Redesigning a minibinder for a DUF5675 domain protein

The target is a DUF5675 domain-containing protein from Gammaproteobacteria.

Target sequence: MRKVVLQRFESSDFGTLGHVFIDGKLFCLSMEPPERNNKTNQSCIPAGQYRCIWHRSPRYGWVYLVTGVPGRGHILIHPGNLGGDTFKGLKTHTKGCLLLGRRSGWLGKQRAVLISRPTVKKFYQAMGRKGFMLDIQGDLLCGN

Starting binder sequence: DLEKEAISTLEYLVDKAIEKLSKKMPKKELKKYEKDIKKVAKRIKKKIKKEGFTLKILKELFKEIVKEFEKLLKR

Here is the predicted structure of the unmutated complex.
Amino acid sequence: MRKVVLQRFESSDFGTLGHVFIDGKLFCLSMEPPERNNKTNQSCIPAGQYRCIWHRSPRYGWVYLVTGVPGRGHILIHPGNLGGDTFKGLKTHTKGCLLLGRRSGWLGKQRAVLISRPTVKKFYQAMGRKGFMLDIQGDLLCGN
Amino acid sequence: DLEKEAISTLEYLVDKAIEKLSKKMPKKELKKYEKDIKKVAKRIKKKIKKEGFTLKILKELFKEIVKEFEKLLKR
Repeated sequence: MRKVVLQRFESSDFGTLGHVFIDGKLFCLSMEPPERNNKTNQSCIPAGQYRCIWHRSPRYGWVYLVTGVPGRGHILIHPGNLGGDTFKGLKTHTKGCLLLGRRSGWLGKQRAVLISRPTVKKFYQAMGRKGFMLDIQGDLLCGN
Repeated sequence: DLEKEAISTLEYLVDKAIEKLSKKMPKKELKKYEKDIKKVAKRIKKKIKKEGFTLKILKELFKEIVKEFEKLLKR
């Protein structure tokens, strides 16, 4: 299996940004919801190691599923830009799923990943639609 | 451009480290730490331009930031 590391580096009410490395080389950026203790529909998932499988979602078609998440189902890797805290009135494209993009930026007043749909397509191609291990690593500067 | 994103992350991490220290030390000592960590950041930036942004380089940056912080707290 190829090794994929998602290293989170920025977290706020606008979401959690990370770098995605394939075999130690930067491939893209990620967006997740803010850290809210793995609370369903609110939080990014816990840091840790997850097996990801090529999976047919009725809603999204063929995507990657992140399996083995404690207390969470249907955590996917799919297109989207925003991961804001909806309880604070911010917009989101994810309630726990991992969004990918080529650049970071802003959509209106919200922190975002950009160029998501092409980036996700390239990620699926790079992984060969085969299973892989995802290692999600927490914020490097701890306390966020 | 992924190189630009990598450099932006480097600058973000440096700024966050300086921000955390600003709450714990006098201005004079903060400027010395800031100068030292910016030298580390400059060296890492050259490495990114030469080798690309790798997980190893990101971990090296984090390790150097922590090391500089620990030097100041070891008294």

All structures and binding changes described here are computer predictions, with nothing measured in the lab.

The first design combines Glu5Ser, Tyr12Val and Leu55Phe. In the binder's first helix, Glu5 lies against the target's Leu29, Arg103 and Ser104, hydrogen bonding to the last, while Tyr12 rests on target Phe9 and Glu10. Leu55, in the third helix, covers target Val5, Phe21 and Gly24. Predicted affinity after these mutations is reduced. Ser5 reaches only Leu29 and Val12 has no lasting contact, losses that probably outweigh Phe55's new contact with target Gln137.

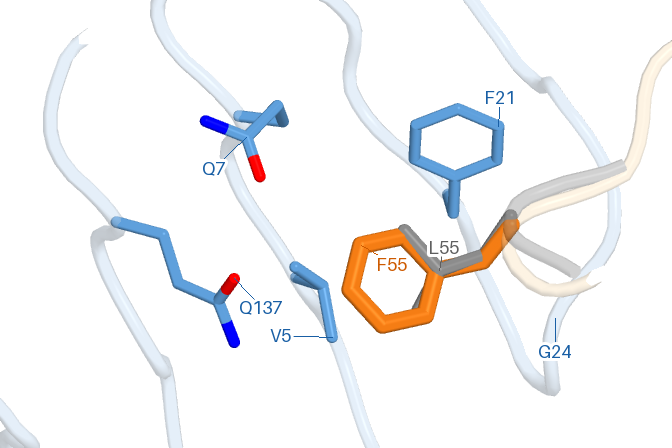
Leu55Phe near target Val5, Phe21, Gly24 and Gln137, with the old side chain gray, the new one orange and target residues blue. The close-ups each come from a single predicted structure, whose polar contacts are dashed; some don't hold up in repeat predictions, and the text doesn't count them.

Next comes Phe53Tyr, in the binder loop before the third helix. Phe53 sits against the target's His19, Phe21 and Leu26, and pairs its backbone with that of Leu26. The predicted effect on affinity is beneficial, making this the best design so far. Tyrosine keeps those contacts and adds a hydrogen bond to His19, so its hydroxyl likely supplies the gain.

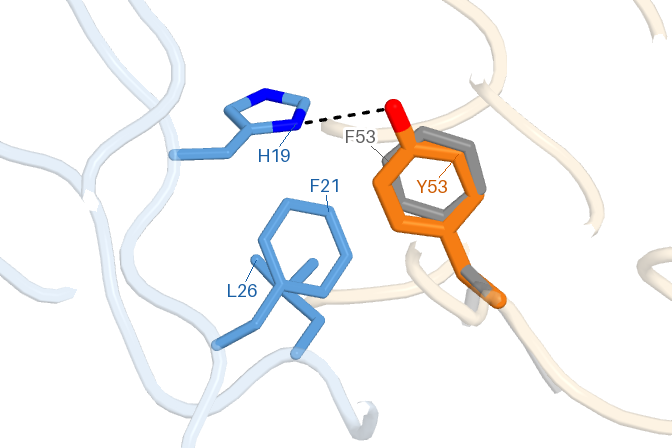
Phe53Tyr with target His19, Phe21 and Leu26.

Asp1Tyr changes the binder's first residue, which has no stable contact with the target. The mutation weakens predicted affinity. Tyr1 does reach target Arg102 and Arg103, so the contacts don't explain the loss. Removing a negative charge near two arginines may be the cost.

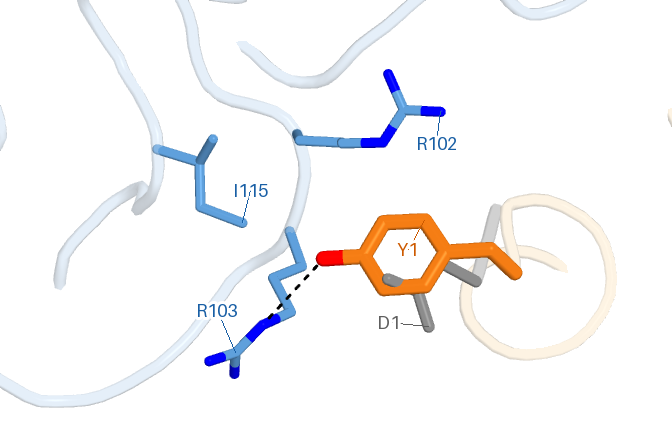
Asp1Tyr beside target Arg102 and Arg103.

Glu5Asn, Thr9Ile and Leu55Lys are tried together. Binder Glu5 hydrogen bonds to target Ser104, Thr9 hydrogen bonds to target His19 and touches Phe9, and Leu55 covers target Val5 and Phe21. In this variant, the modelled interaction is greatly weakened, and the binder cannot be placed reliably. Losing a charge, losing a hydroxyl and putting lysine on a hydrophobic patch could each contribute.

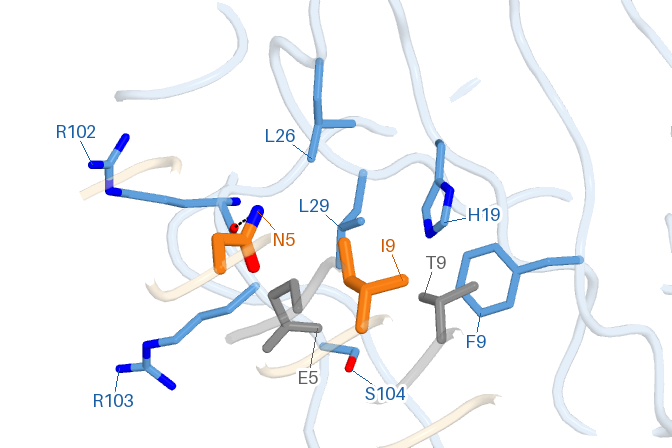
Glu5Asn and Thr9Ile near target Phe9, His19, Arg103 and Ser104.

The next design carries Ala6Pro, Lys20Arg and Leu55Val. In the binder's first helix, Ala6 grazes target His19 and Lys20 hydrogen bonds to the backbone of target Leu141. Leu55 lies on target Val5 and Phe21, with a backbone bond to Gly24. The predicted interaction loses much strength against the best design so far. Pro6 touches target Leu26, but Arg20 loses the hydrogen bond and Val55 keeps only Phe21. Proline may also distort the helix.

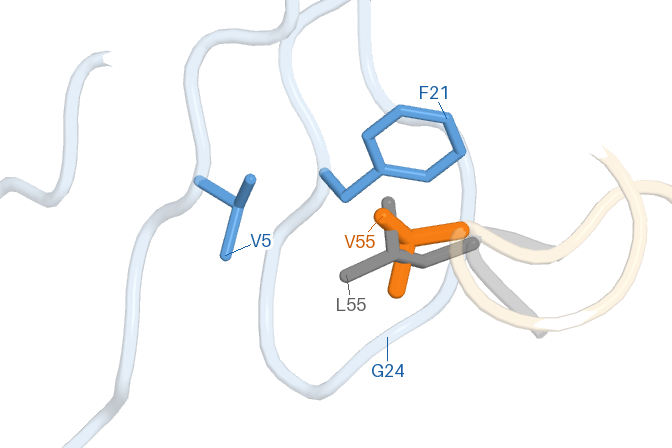
Leu55Val with target Val5, Phe21 and Gly24.

Leu2Tyr and Leu55Phe enlarge two binder leucines, the first resting on target Leu26 and Phe27, the second on target Val5 and Phe21. There is reason to expect that the pair makes binding weaker. Tyr2 adds target Cys28, Arg102 and a hydrogen bond to the Phe27 backbone, and Phe55 extends to Gln137. The contacts don't account for the result, a reminder that touching more of a target need not mean fitting it better.

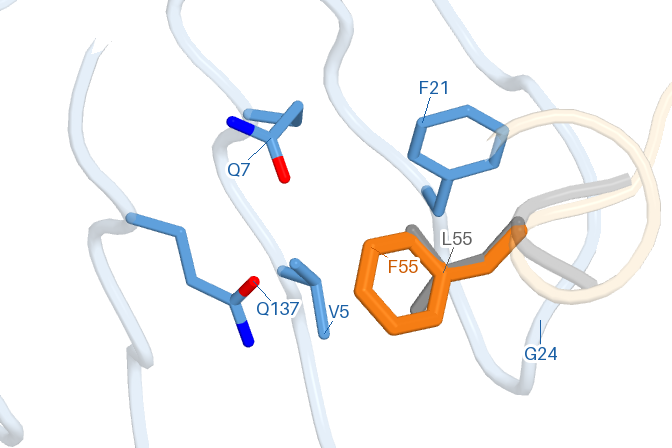
Leu55Phe among target Val5, Phe21, Gly24 and Gln137.

Lys16Arg alters a first-helix residue that only brushes target Leu141. Predicted affinity after the mutation is essentially unchanged, and the lysine stays. Arg16 lies against Leu141, forms a salt bridge with target Asp139 and hydrogen bonds to the target's Phe9 backbone. Pulling these polar groups out of water may cost as much as the bonds return.

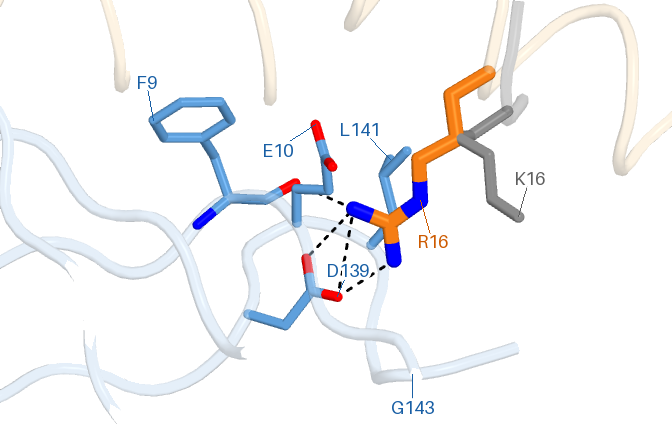
Lys16Arg with target Phe9, Asp139 and Leu141.

Tyr53Asn replaces the binder ring that spans target His19, Phe21 and Leu26. The expected effect on affinity is detrimental. Asn53 touches only Leu26, without the backbone pairing or the bond to His19. A small polar side chain seems unable to cover this largely hydrophobic surface.

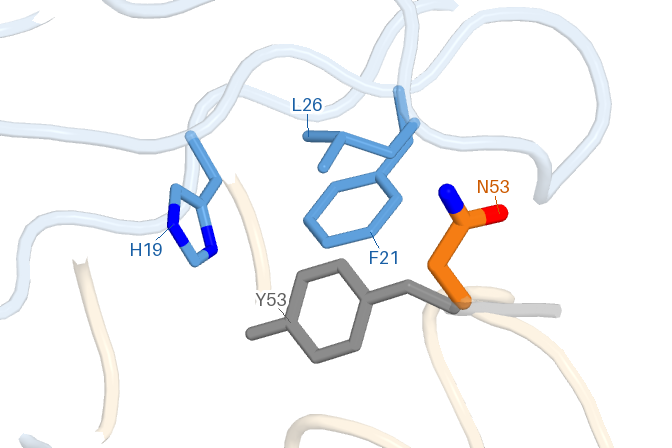
Tyr53Asn beside target His19, Phe21 and Leu26.

Leu2Lys puts a charge where the binder meets target Leu26 and Phe27. This weakens computed affinity. Lys2 hydrogen bonds to the Leu26 backbone but gives up the packing, and binder Tyr53 loses its own backbone bond to Leu26. Nonpolar contact appears to be worth more here than the new bond.

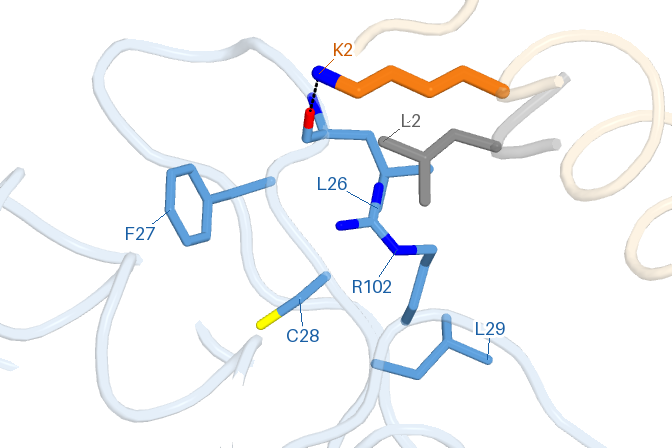
Leu2Lys near target Leu26, Phe27 and Arg102.

Ala17Val, Tyr53His and Leu55Met come as a set. Binder Ala17 skims target Leu141, Tyr53 covers target His19, Phe21 and Leu26, and Leu55 meets target Val5 and Phe21. The variant's predicted interaction is weakened. Val17 and Met55 behave much like their predecessors, while His53 retains only Leu26. That resemblance to Asn53 makes histidine a suspect, though it is not tested alone.

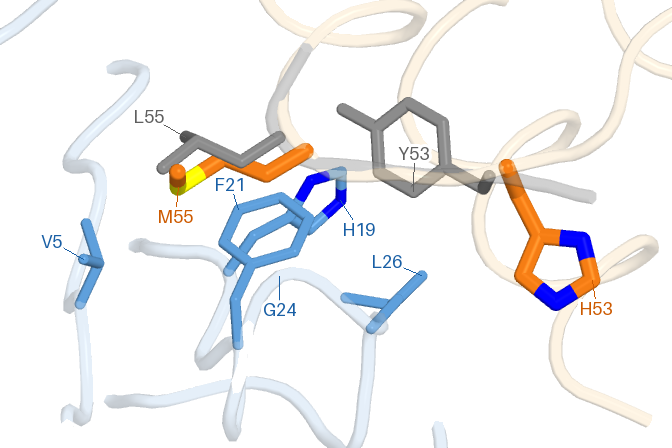
Leu55Met and Tyr53His with target Val5, His19, Phe21 and Leu26.

Another design joins Leu2Met, Leu55Gln and Phe62Met. Binder Leu2 touches target Leu26 and Phe27, Leu55 touches target Val5 and Phe21, and Phe62, in the third helix, leans on target Leu140 and Leu141. The modelled interaction keeps about the strength of the best design so far, and the mutations are not retained. Met2 adds target Cys28, Gln55 trades Val5 and the Gly24 backbone bond for hydrogen bonds to Gln7 and Gln137, and Met62 shifts to Phe9, Leu141 and Cys142. Gains and losses may cancel.

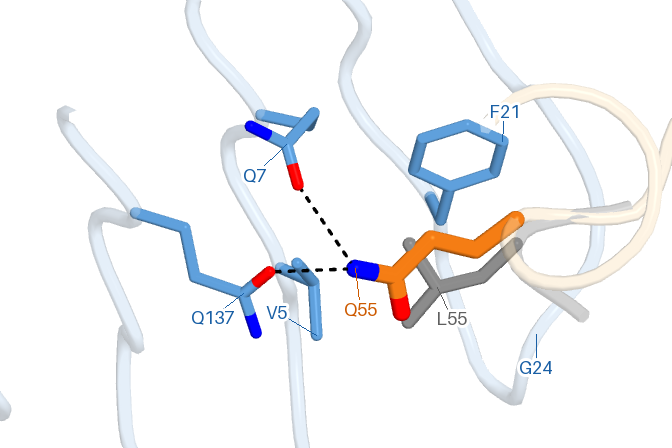
Leu55Gln with target Gln7, Phe21 and Gln137.

Glu5Asp, Thr54Ile and Leu55Ile follow. Binder Glu5 bonds to target Ser104, the loop residue Thr54 lightly touches target Phe21 and Gly24, and Leu55 sits on target Val5 and Phe21. There is reason to expect much weaker binding. No trustworthy placement emerges, so contacts offer no explanation. Thr54 may cap the start of the third helix, which isoleucine could not do.

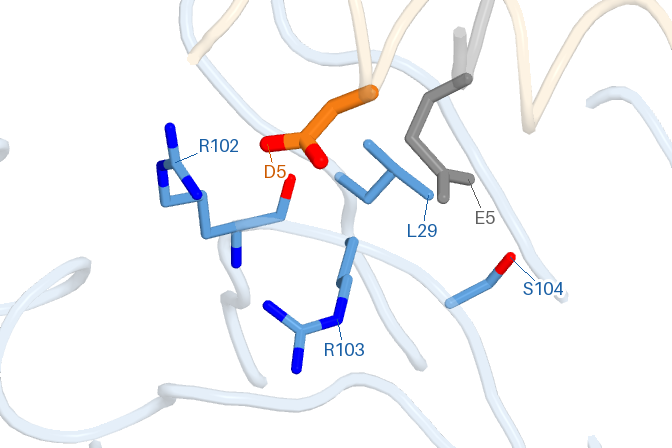
Glu5Asp near target Leu29, Arg103 and Ser104.

Then come Glu5Arg, Ala17Leu and Lys20Leu, all in the first helix. Glu5 lies by target Arg103 and Ser104, Ala17 is just within reach of target Leu141, and Lys20 bonds to that leucine's backbone. Predicted affinity after these mutations is sharply reduced, and the binding arrangement is uncertain. Arg5 could repel the target's nearby arginines, and leucine's side chain cannot make Lys20's hydrogen bond.

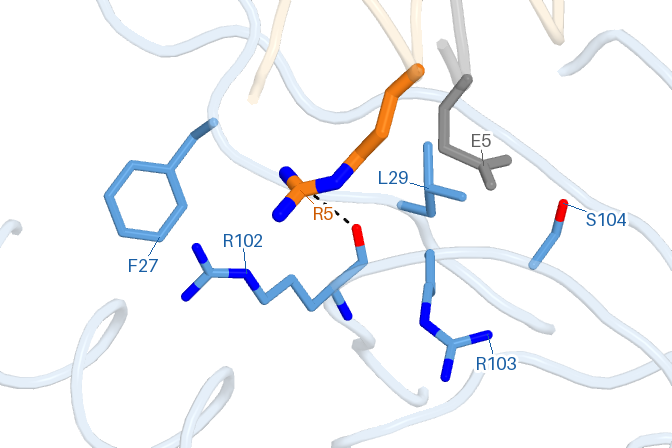
Glu5Arg near target Arg102, Arg103 and Ser104.

The next design groups Thr9Ser, Lys16Arg and Tyr53Leu. Binder Thr9 and Tyr53 both hydrogen bond to target His19, with Tyr53 also covering Phe21 and Leu26, while Lys16 brushes target Leu141. The computed effect on affinity is beneficial, and this becomes the best design so far. Ser9 keeps its His19 bond, and Arg16 again engages target Phe9, Asp139 and Leu141. Leu53 lacks the hydroxyl but preserves the packing and backbone pairing, suggesting that a ring is dispensable. Arg16 alone made little difference, and the gain cannot be assigned to any one mutation.

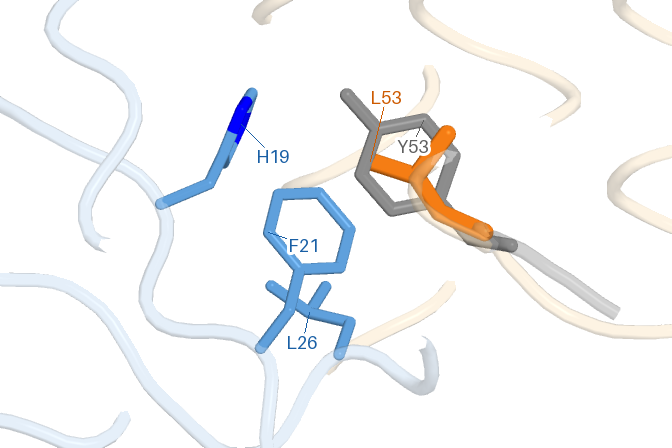
Tyr53Leu against target His19, Phe21 and Leu26.

Leu13Asn changes a first-helix leucine that now rests on target Phe9. The mutation lowers predicted affinity. Asn13 makes only glancing contact with Phe9 and Leu141. An amide is probably a poor partner for these nonpolar residues, and asparagine also favors helices less than leucine does.

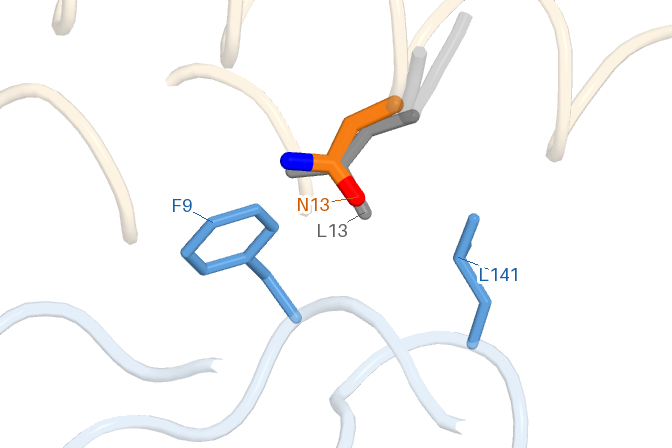
Leu13Asn with target Phe9 and Leu141.

Glu5Asp is now tried alone, shortening the binder side chain that meets target Leu29, Arg103 and Ser104. In this variant, the predicted interaction is weakened. Asp5 keeps the charge and the hydrogen bonds but no longer nestles against Ser104, so glutamate's reach seems to matter. The drop is milder than when Thr54Ile and Leu55Ile accompanied it, hinting that those added harm, although the parent design differs.

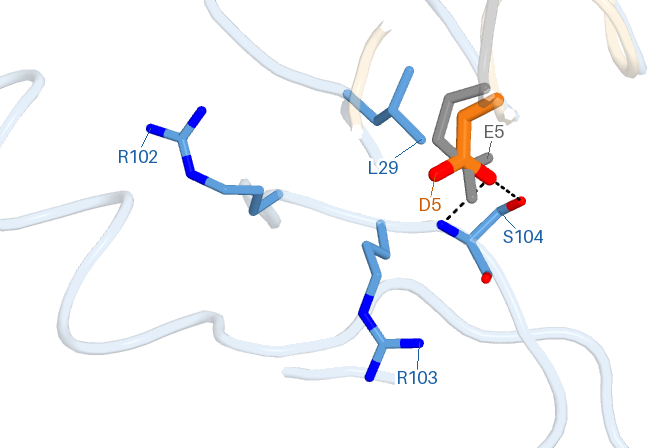
Glu5Asp beside target Leu29, Arg103 and Ser104.

Leu21Phe is paired with Lys59Tyr. Binder Leu21, in the first helix, has no persistent target contact, while Lys59, in the third, hydrogen bonds to target Gln7 and Gln137. The modelled interaction gains strength, giving a new best design so far. Tyr59 exchanges those bonds for packing on target Leu140, and the binder's new Phe21 stays off the interface. Binder Ala17 now settles on target Leu141, and Lys20 also bonds to the target's Gly143 backbone. A snugger fit along this loop may explain the gain, and either mutation could be responsible.

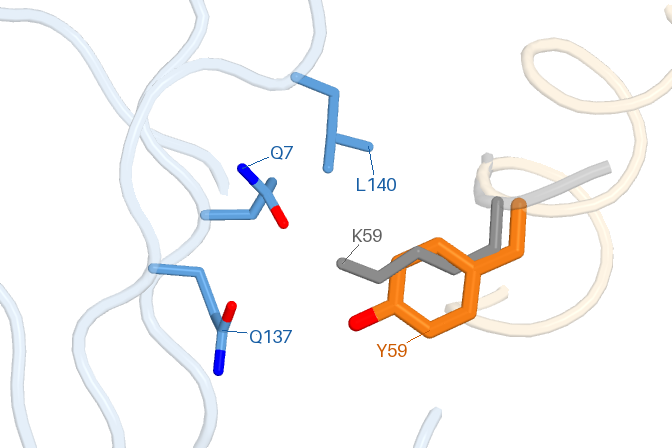
Lys59Tyr with target Gln7, Gln137 and Leu140.

Arg16Tyr replaces the binder arginine that links target Asp139, Leu141 and the Phe9 backbone. There is reason to expect that it makes binding weaker. Tyr16 still touches Leu141 and hydrogen bonds to Asp139, but the salt bridge and Phe9 bond are gone, as are the new Ala17 and Lys20 contacts. Since lysine did as well as arginine earlier, a flexible, positive side chain may be what suits this spot.

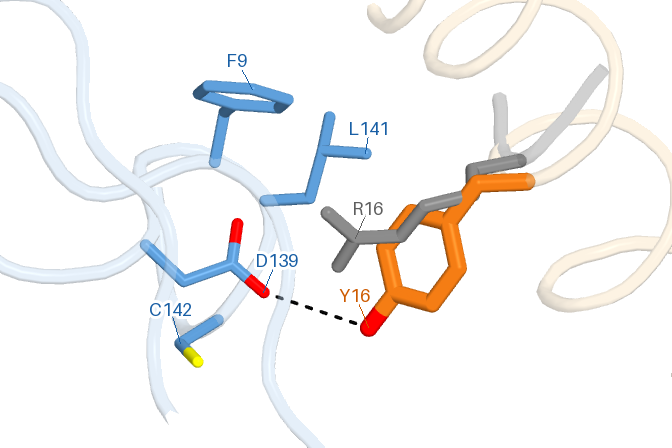
Arg16Tyr near target Phe9, Asp139 and Leu141.

Lys20Trp, Thr54Ser and Phe62Gly are introduced together. Binder Lys20 bonds to the backbone of target Leu141 and Gly143, Thr54 skirts target Phe21, Gly24 and Lys25, and Phe62 rests on target Leu140 and Leu141. Predicted affinity after these mutations is greatly reduced. Ser54 changes little, but neither Trp20 nor Gly62 holds a target contact. The binder probably loses much of its grip on this loop, and glycine may loosen the third helix.

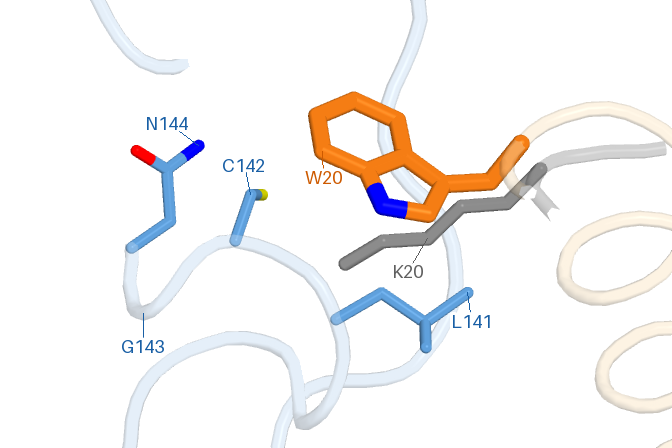
Lys20Trp near target Leu141, Cys142 and Gly143.

The best design overall carries Thr9Ser, Lys16Arg, Leu21Phe, Phe53Leu (by way of tyrosine) and Lys59Tyr. It is predicted to bind far better than the starting design, with a confidently modelled interface.

Final binder sequence: DLEKEAISSLEYLVDRAIEKFSKKMPKKELKKYEKDIKKVAKRIKKKIKKEGLTLKILYELFKEIVKEFEKLLKR

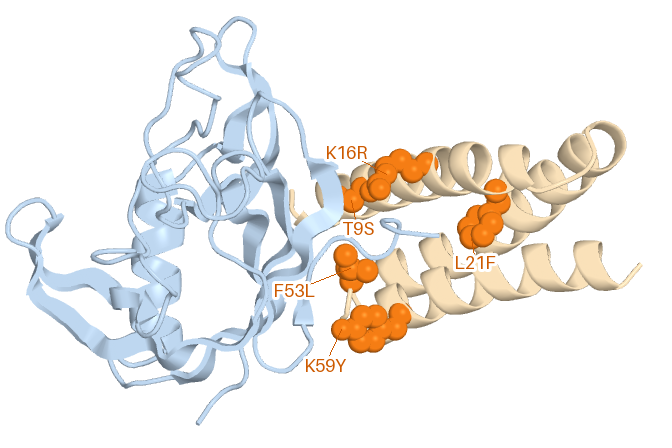
The final complex, with the target pale blue, the binder pale orange and side chains that differ from the start as orange spheres.

On the target's strands, the predictions favor hydrophobic coverage of Val5, Phe9, Phe21, Leu26 and Phe27, supplied by binder positions 2, 12, 13, 53 and 55. Position 53 suits leucine or an aromatic residue, tyrosine more than phenylalanine, with its backbone paired to target Leu26. Leucine remains the safest choice at 55, though its replacements were only tested in combination. Among polar contacts, the predictions favor glutamate at binder position 5 for target Arg103 and Ser104, and a small hydroxyl side chain at 9 for target His19.

Along the target's loop from Asp139 to Gly143, they favor a positive residue at binder position 16, lysine at 20 to bond with the backbone, and large side chains such as Tyr59 and Phe62 against the leucines. They disfavor shortening Glu5, placing tyrosine at 1 or 16, and putting lysine at 2 or asparagine at 13 or 53, where hydrophobic packing appears to carry the interface.